# A minibinder against a DUF4878 domain protein

The target is a DUF4878 domain-containing protein from Bdellovibrionota: MKLNLLVIMFLSLSFGCTKKMGPEESLREFVRLSINGKMDKSTLLDSTTGNLKNELDALDEDQMSKYLKVEGASRDSFRVNLNNCQPTICFLTYTLKYEQSSNGAKSFDVELKKMAELRLVEEKWLLADITDIKTYYQAEQPIEP

The starting binder has 78 residues: MKITLKLLDEIKLEEATIRRYKVYVKFDDDPDEDEEEELDVLVVVTKGGEALFAVENGKDFTNDDILEILEYLLEQQQ

Computed backbone of the complex, before any changes:
């Protein structure tokens, strides 16, 4: 019995070691890491290519904070709305919803809509560009008339 | 920061008022720059006081800057 368990475990390790993330999964991970502040500049550059990589590489410390921290934010949801993929390039329109609070002011529900271009580079889907479509903010408390 | 608003359009509907602004922002820590940064904000306020903001051209602003601008816009709707 113990020998059979060892063989099963080795076989599982051999078959379960595939780490192929599709373009949607790669985008989701990138967004998750960016918002959680768990992505440094080096990791960010390794996850990107093309125009986006060049733009990020050129940022100074203050500008980089745009991508690494959103103070008072928590990620509520991520959804890909449209998917237009070819074998080596994908255009994904996505929505990111989260709650943002400010210091001493009202909290806002935020809905970001963006389009990401991803390219397949050496078996990895890297972000080549992000285009802002629109950002919506809703004050969580109504204003009193 | 110093915020200047230009009201571009206003539509008063039965259940909501829609205002479109061009927002000009001048940062205090840039004394050598004459130019203002700008963004577009559409504001919808319902009869119940719900406020929705749609922001365009906000790439040059930090999240904290955007929230400060939106708080200012909220005050202007009252």

The binder's fourth strand pairs with the target's backbone between Thr135 and Ile143, while its helix covers the target's Phe108 and Tyr137. All structures and binding outcomes here come from prediction, not measurement. Each trial makes one or more swaps in the template, the best design so far.

## The paired strand and neighbouring helix

The first trial, Val55Ala + Leu67Tyr + Leu74Tyr, leaves predicted affinity about unchanged, and the template stays. The binder's new Tyr67 hydrogen-bonds to target Tyr98, and its Tyr74 to the backbone of Gln141 and Pro142. Ala55, however, no longer reaches target Tyr137, so gains and losses may cancel.

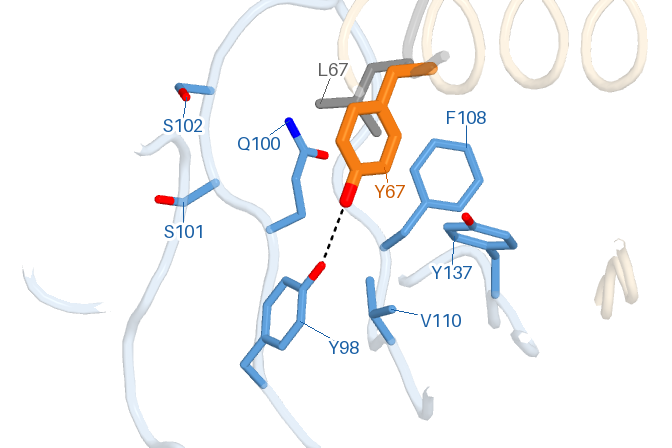
Leu67Tyr near target Tyr98, Gln100, Phe108 and Tyr137, with the old side chain gray, the new one orange and target residues blue. Here and below, any dashes link polar atoms that lie close in one sampled model; the text follows the consensus of the predictions, so the two can differ.

With Phe53Tyr + Lys59Pro + Phe61His, the modelled interaction gets much weaker, and no reliable placement of the binder emerges. Phe53 lies against target Phe108 and Tyr137, where an added hydroxyl might be costly to bury, but the loop swaps could also be responsible.

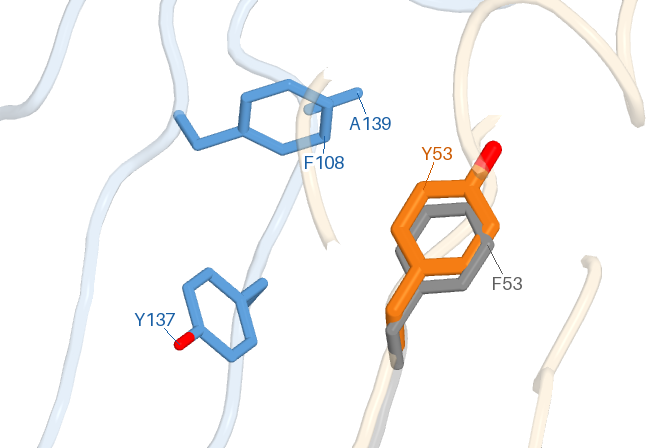
Phe53Tyr, overlaid on the earlier design's pose, with target Phe108, Tyr137 and Ala139.

Leu52Ser + Ala54Asp + Val55Ile is predicted to strengthen binding and becomes the template. Ile55 keeps the backbone hydrogen bond to target Thr135 and now rests against that residue as well as Tyr137. Ser52 touches both Tyr136 and Gln138, while Asp54 gives up alanine's contact with Tyr136. Closer strand packing may explain the gain, though no swap can be credited individually.

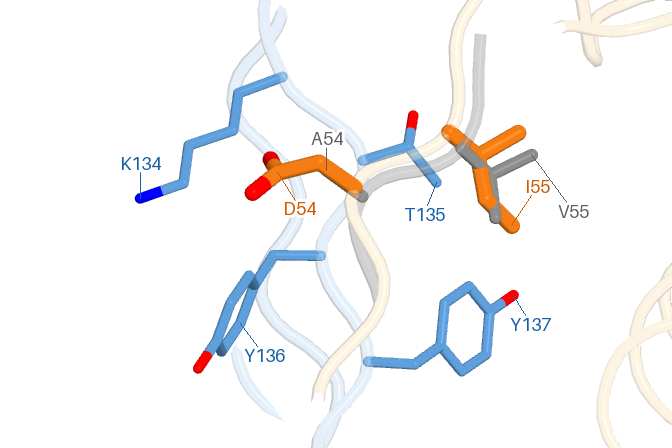
Val55Ile and Ala54Asp beside target Lys134, Thr135, Tyr136 and Tyr137.

Predicted affinity is far lower for Gly49Lys + Ile55Val + Asp64Glu. Position 49 changes its backbone partner from target Ile143 to Gln141, position 55 loses its bond to Thr135, and position 64 loses a salt bridge to Lys69. The strand pairing appears disturbed at both ends.

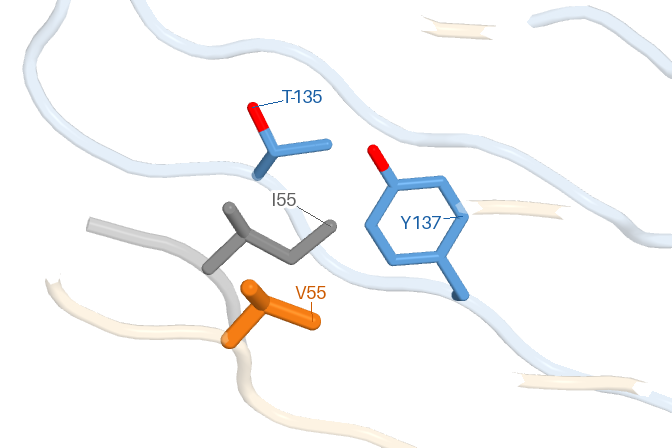
Ile55Val with target Thr135 and Tyr137.

Gly49Ala alone also has a strongly negative predicted effect. Alanine retains the backbone bond to target Ile143 and adds side-chain contact there, while binder Leu74 leaves Phe108. These contacts hardly explain so large a loss; the position may need glycine's backbone freedom.

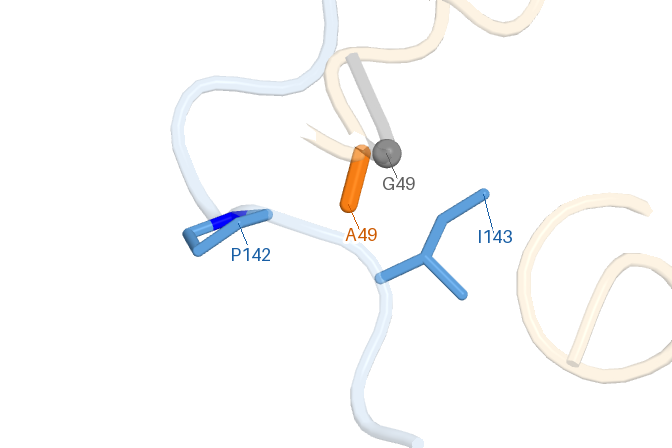
Gly49Ala beside target Pro142 and Ile143.

Ala51Phe is far inferior by the score, with no dependable docking. Ala51 hydrogen-bonds through its backbone to target Gln138 and Ala139, and such close pairing probably leaves little room for a ring.

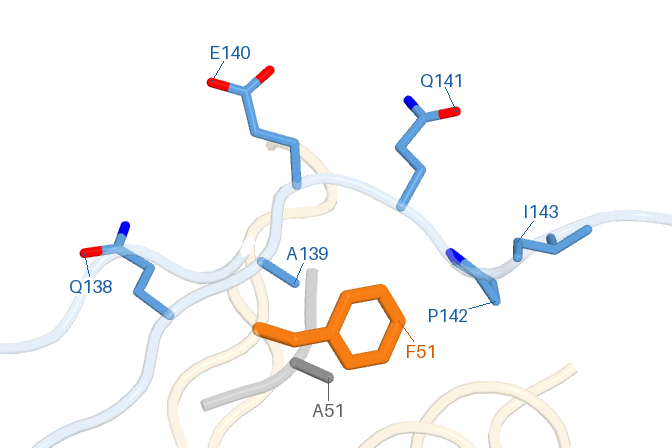
Ala51Phe with the target segment from Gln138 to Ile143.

Ala51Tyr is likewise predicted to weaken binding sharply, and the binder's position is again uncertain. A hydroxyl on the ring offers no rescue, suggesting that bulk is the problem.

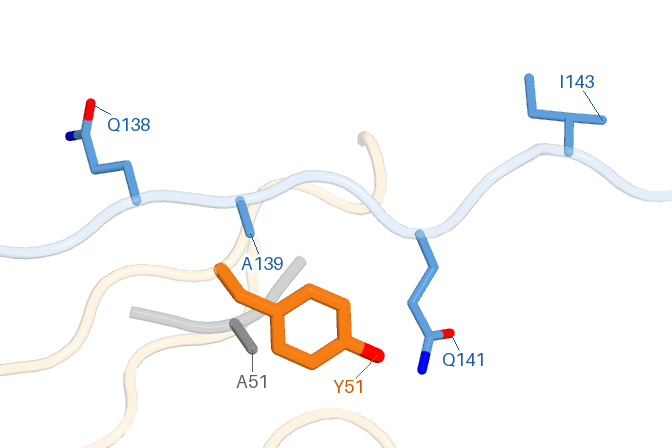
Ala51Tyr near target Gln138, Ala139, Gln141 and Ile143.

For Ala51Gln, the modelled interaction gets weaker. Glutamine preserves both backbone bonds and reaches target Ile143, but binder Leu74 loses Ala139. A flexible chain seems easier to accommodate than a ring, though alanine remains preferred.

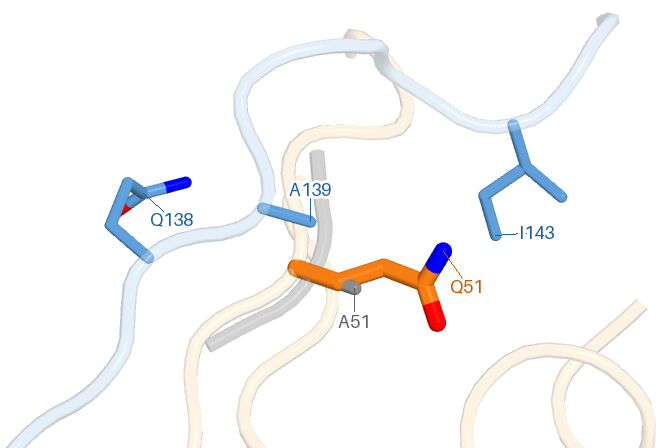
Ala51Gln near target Gln138, Ala139 and Ile143.

## The helix and the loop before it

Asn63Asp lowers predicted affinity. Asparagine has no consistent partner in this template, and aspartate only grazes target Tyr98 and Gln100, while binder Ile55 loses side-chain contact with Thr135. An uncompensated charge at the interface rim may be the cost.

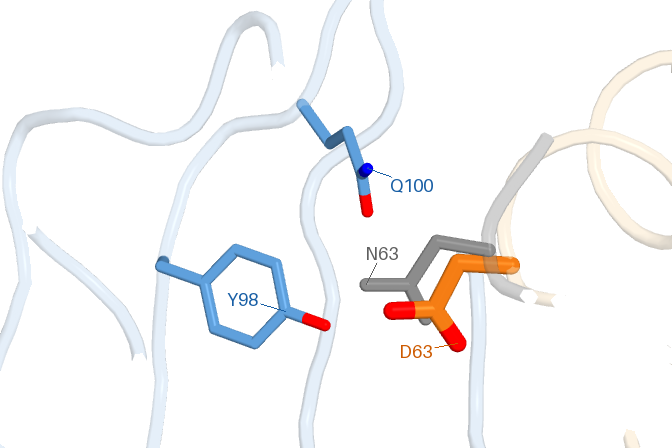
Asn63Asp with target Tyr98 and Gln100.

The predicted effect of Glu50Asp + Lys59Phe + Leu67Met is negative. Asp50 stays peripheral, Phe59 meets target Asp132, and Met67 adds Tyr137 to leucine's contacts. Binder Asp54 gains a salt bridge to Lys134, but Ile55 again loses its packing with Thr135. The responsible swap is unclear.

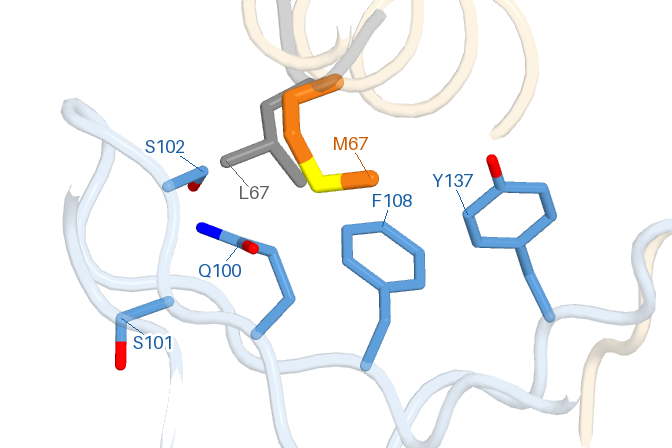
Leu67Met among target Gln100, Ser102, Phe108 and Tyr137.

Thr62Val makes the modelled interaction much weaker. Threonine's contact with target Lys66 disappears, and the binder docks differently. Valine is similar in shape, which points to the hydroxyl, perhaps as a cap stabilising the start of the binder's helix.

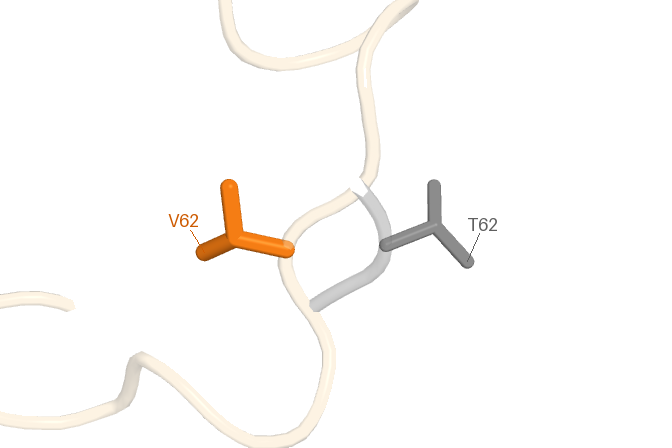
Thr62Val, with the old binder overlaid on the new pose and no target residue near enough to draw.

## Along the paired strand

Glu50Tyr is superior by the score and becomes the template. Glutamate only brushes target Gln138 and Pro142, whereas tyrosine lies against Gln141 and Pro142. Aromatic rings stack well on proline, which plausibly outweighs the contact lost between binder Leu74 and target Ala139.

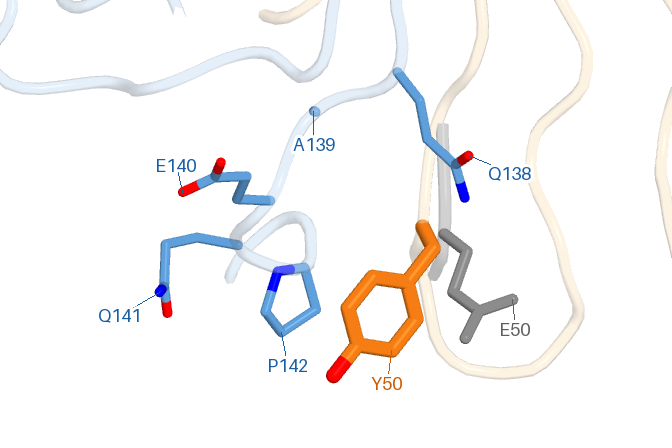
Glu50Tyr alongside target Gln138 to Pro142.

Asp54Thr is predicted to weaken binding. Threonine gains a hydrogen bond to target Gln138, but the binder shifts: Ala51 now pairs with Gln141 and Phe53 with Ala139. Although aspartate makes little contact, it may help favor the original strand register.

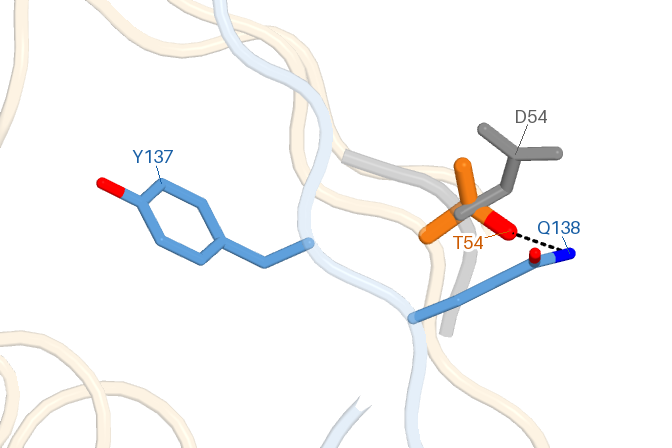
Asp54Thr near target Tyr137 and Gln138, with the old binder overlaid on the new pose.

Gly48Lys + Ala51Leu + Asp54Gly gives much lower predicted affinity. The strand slides here too, pairing Leu51 with target Gln141 and Ile55 with Tyr137. Lys48 finds no lasting partner, and Gly54 makes only glancing contacts. The loss fits earlier results at positions 51 and 54, without isolating either.

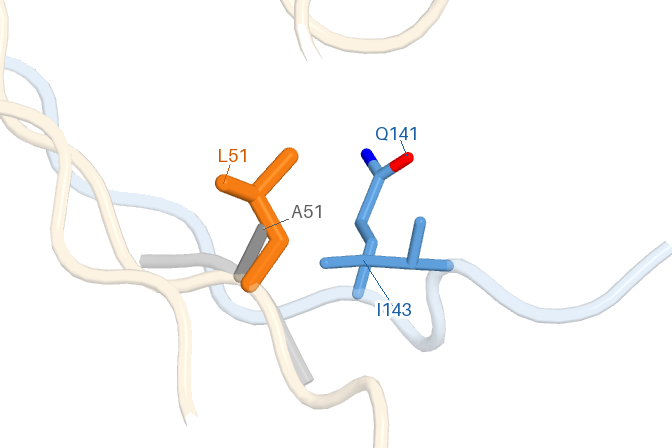
Ala51Leu near target Gln141 and Ile143, with the old binder overlaid on the new pose.

## Where the helix and strand meet the target

Glu71Asn is essentially neutral by the score, so the template keeps glutamate. The shorter side chain loses hydrogen bonds to target Ser102 and the Gly104 backbone, and only skims Ala105, Lys106 and Phe108. Those bonds apparently contribute little, perhaps because water competes for them.

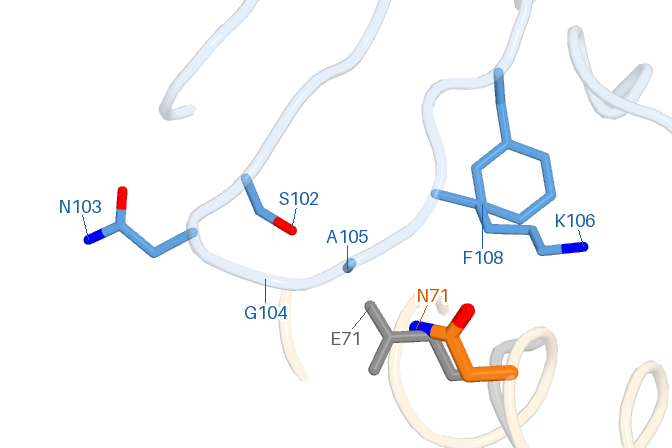
Asn71 replacing binder Glu71, near target Ser102 to Lys106 and Phe108.

With Asn63Pro, the modelled interaction gets stronger, and this design becomes the template. Asparagine's hydrogen bond to target Gln100, present in the preceding template, gives way to packing against target Tyr67 and Val70. Proline suits the first turn of a helix and offers a nonpolar surface that aspartate lacks; either property may help.

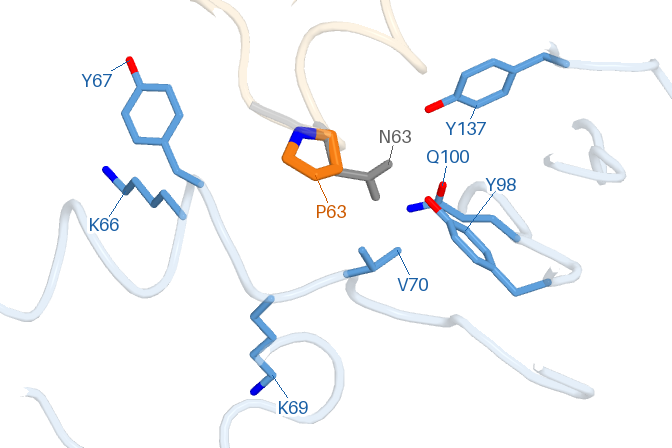
Asn63Pro near target Lys66, Tyr67, Val70 and Gln100.

Ala51Tyr, tried on this template, again has a strongly negative predicted effect. No credible complex forms to preserve alanine's backbone bond with target Ala139, so the apparent size limit persists.

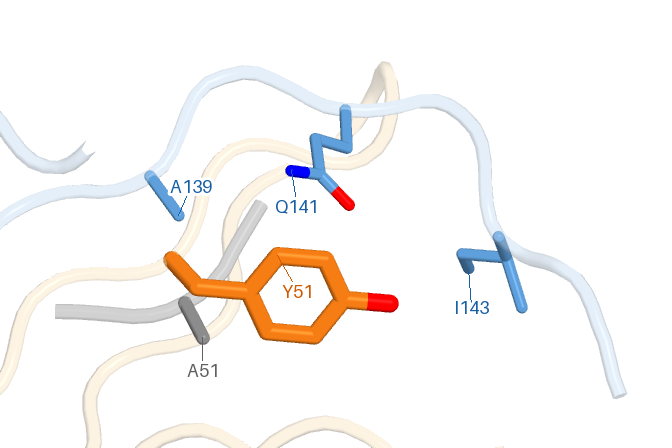
Ala51Tyr beside target Ala139, Gln141 and Ile143.

Leu67Phe is predicted to weaken binding greatly. The ring keeps leucine's contacts with target Gln100, Phe108 and Tyr137 and adds Ser102, but binder Asp60 loses its backbone hydrogen bond to target Tyr67. The contacts explain this poorly, especially since tyrosine was tolerated here alongside other swaps in the first trial.

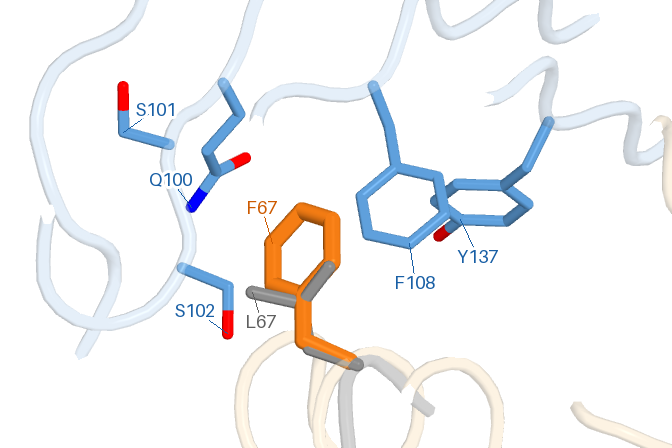
Leu67Phe among target Gln100, Ser102, Phe108 and Tyr137.

Leu74Tyr on its own is inferior by the score. Tyrosine reaches target Lys106 and Ala139 and hydrogen-bonds to the backbone from Gln141 to Ile143, but abandons Phe108. That hydrophobic contact may be worth more than the new bonds, a cost possibly masked by the accompanying swaps in the first trial.

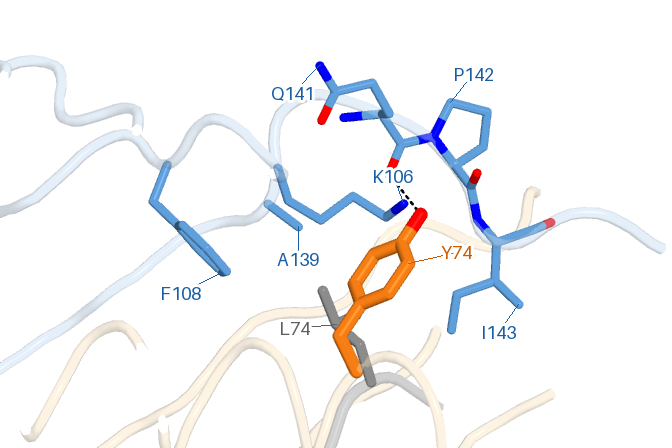
Leu74Tyr near target Lys106, Phe108, Ala139 and Gln141 to Ile143.

## The interface as a whole

The best design carries Glu50Tyr + Leu52Ser + Ala54Asp + Val55Ile + Asn63Pro. Its interface is modelled with confidence, and its predicted affinity is far higher than that of the starting binder.

Its sequence is: MKITLKLLDEIKLEEATIRRYKVYVKFDDDPDEDEEEELDVLVVVTKGGYASFDIENGKDFTPDDILEILEYLLEQQQ

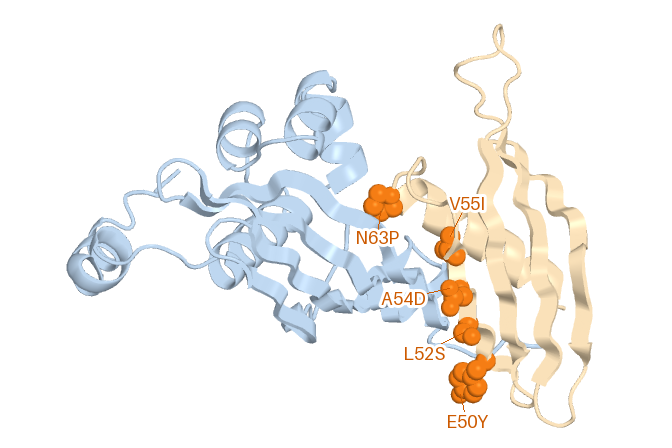
The final complex, with the target pale blue, the binder pale orange and side chains that differ from the start as orange spheres.

The predictions favor a strand held in register, with binder Gly49, Ala51, Phe53 and Ile55 bonded to the backbones of target Ile143, Ala139, Tyr137 and Thr135, respectively. They prefer glycine at 49, a small side chain at 51 and an aromatic ring at 50 against target Pro142. Aspartate is the best residue tried at 54, while Ser52 and Ile55 are supported only as part of a joint swap.

Target Phe108 and Tyr137 form the hydrophobic centre, covered by binder Phe53, Ile66, Leu67, Leu70 and Leu74. At the start of the binder's helix, the predictions favor Thr62 and Pro63 against target Lys66, Tyr67 and Val70, whereas the hydrogen bonds of binder Glu71 appear dispensable.

They disfavor enlarging positions 49 or 51, removing the hydroxyl at 62, placing aspartate at 63, and introducing Phe67 or Tyr74 alone. In these models, an extra hydrogen bond does not make up for a slipped strand or lost hydrophobic packing.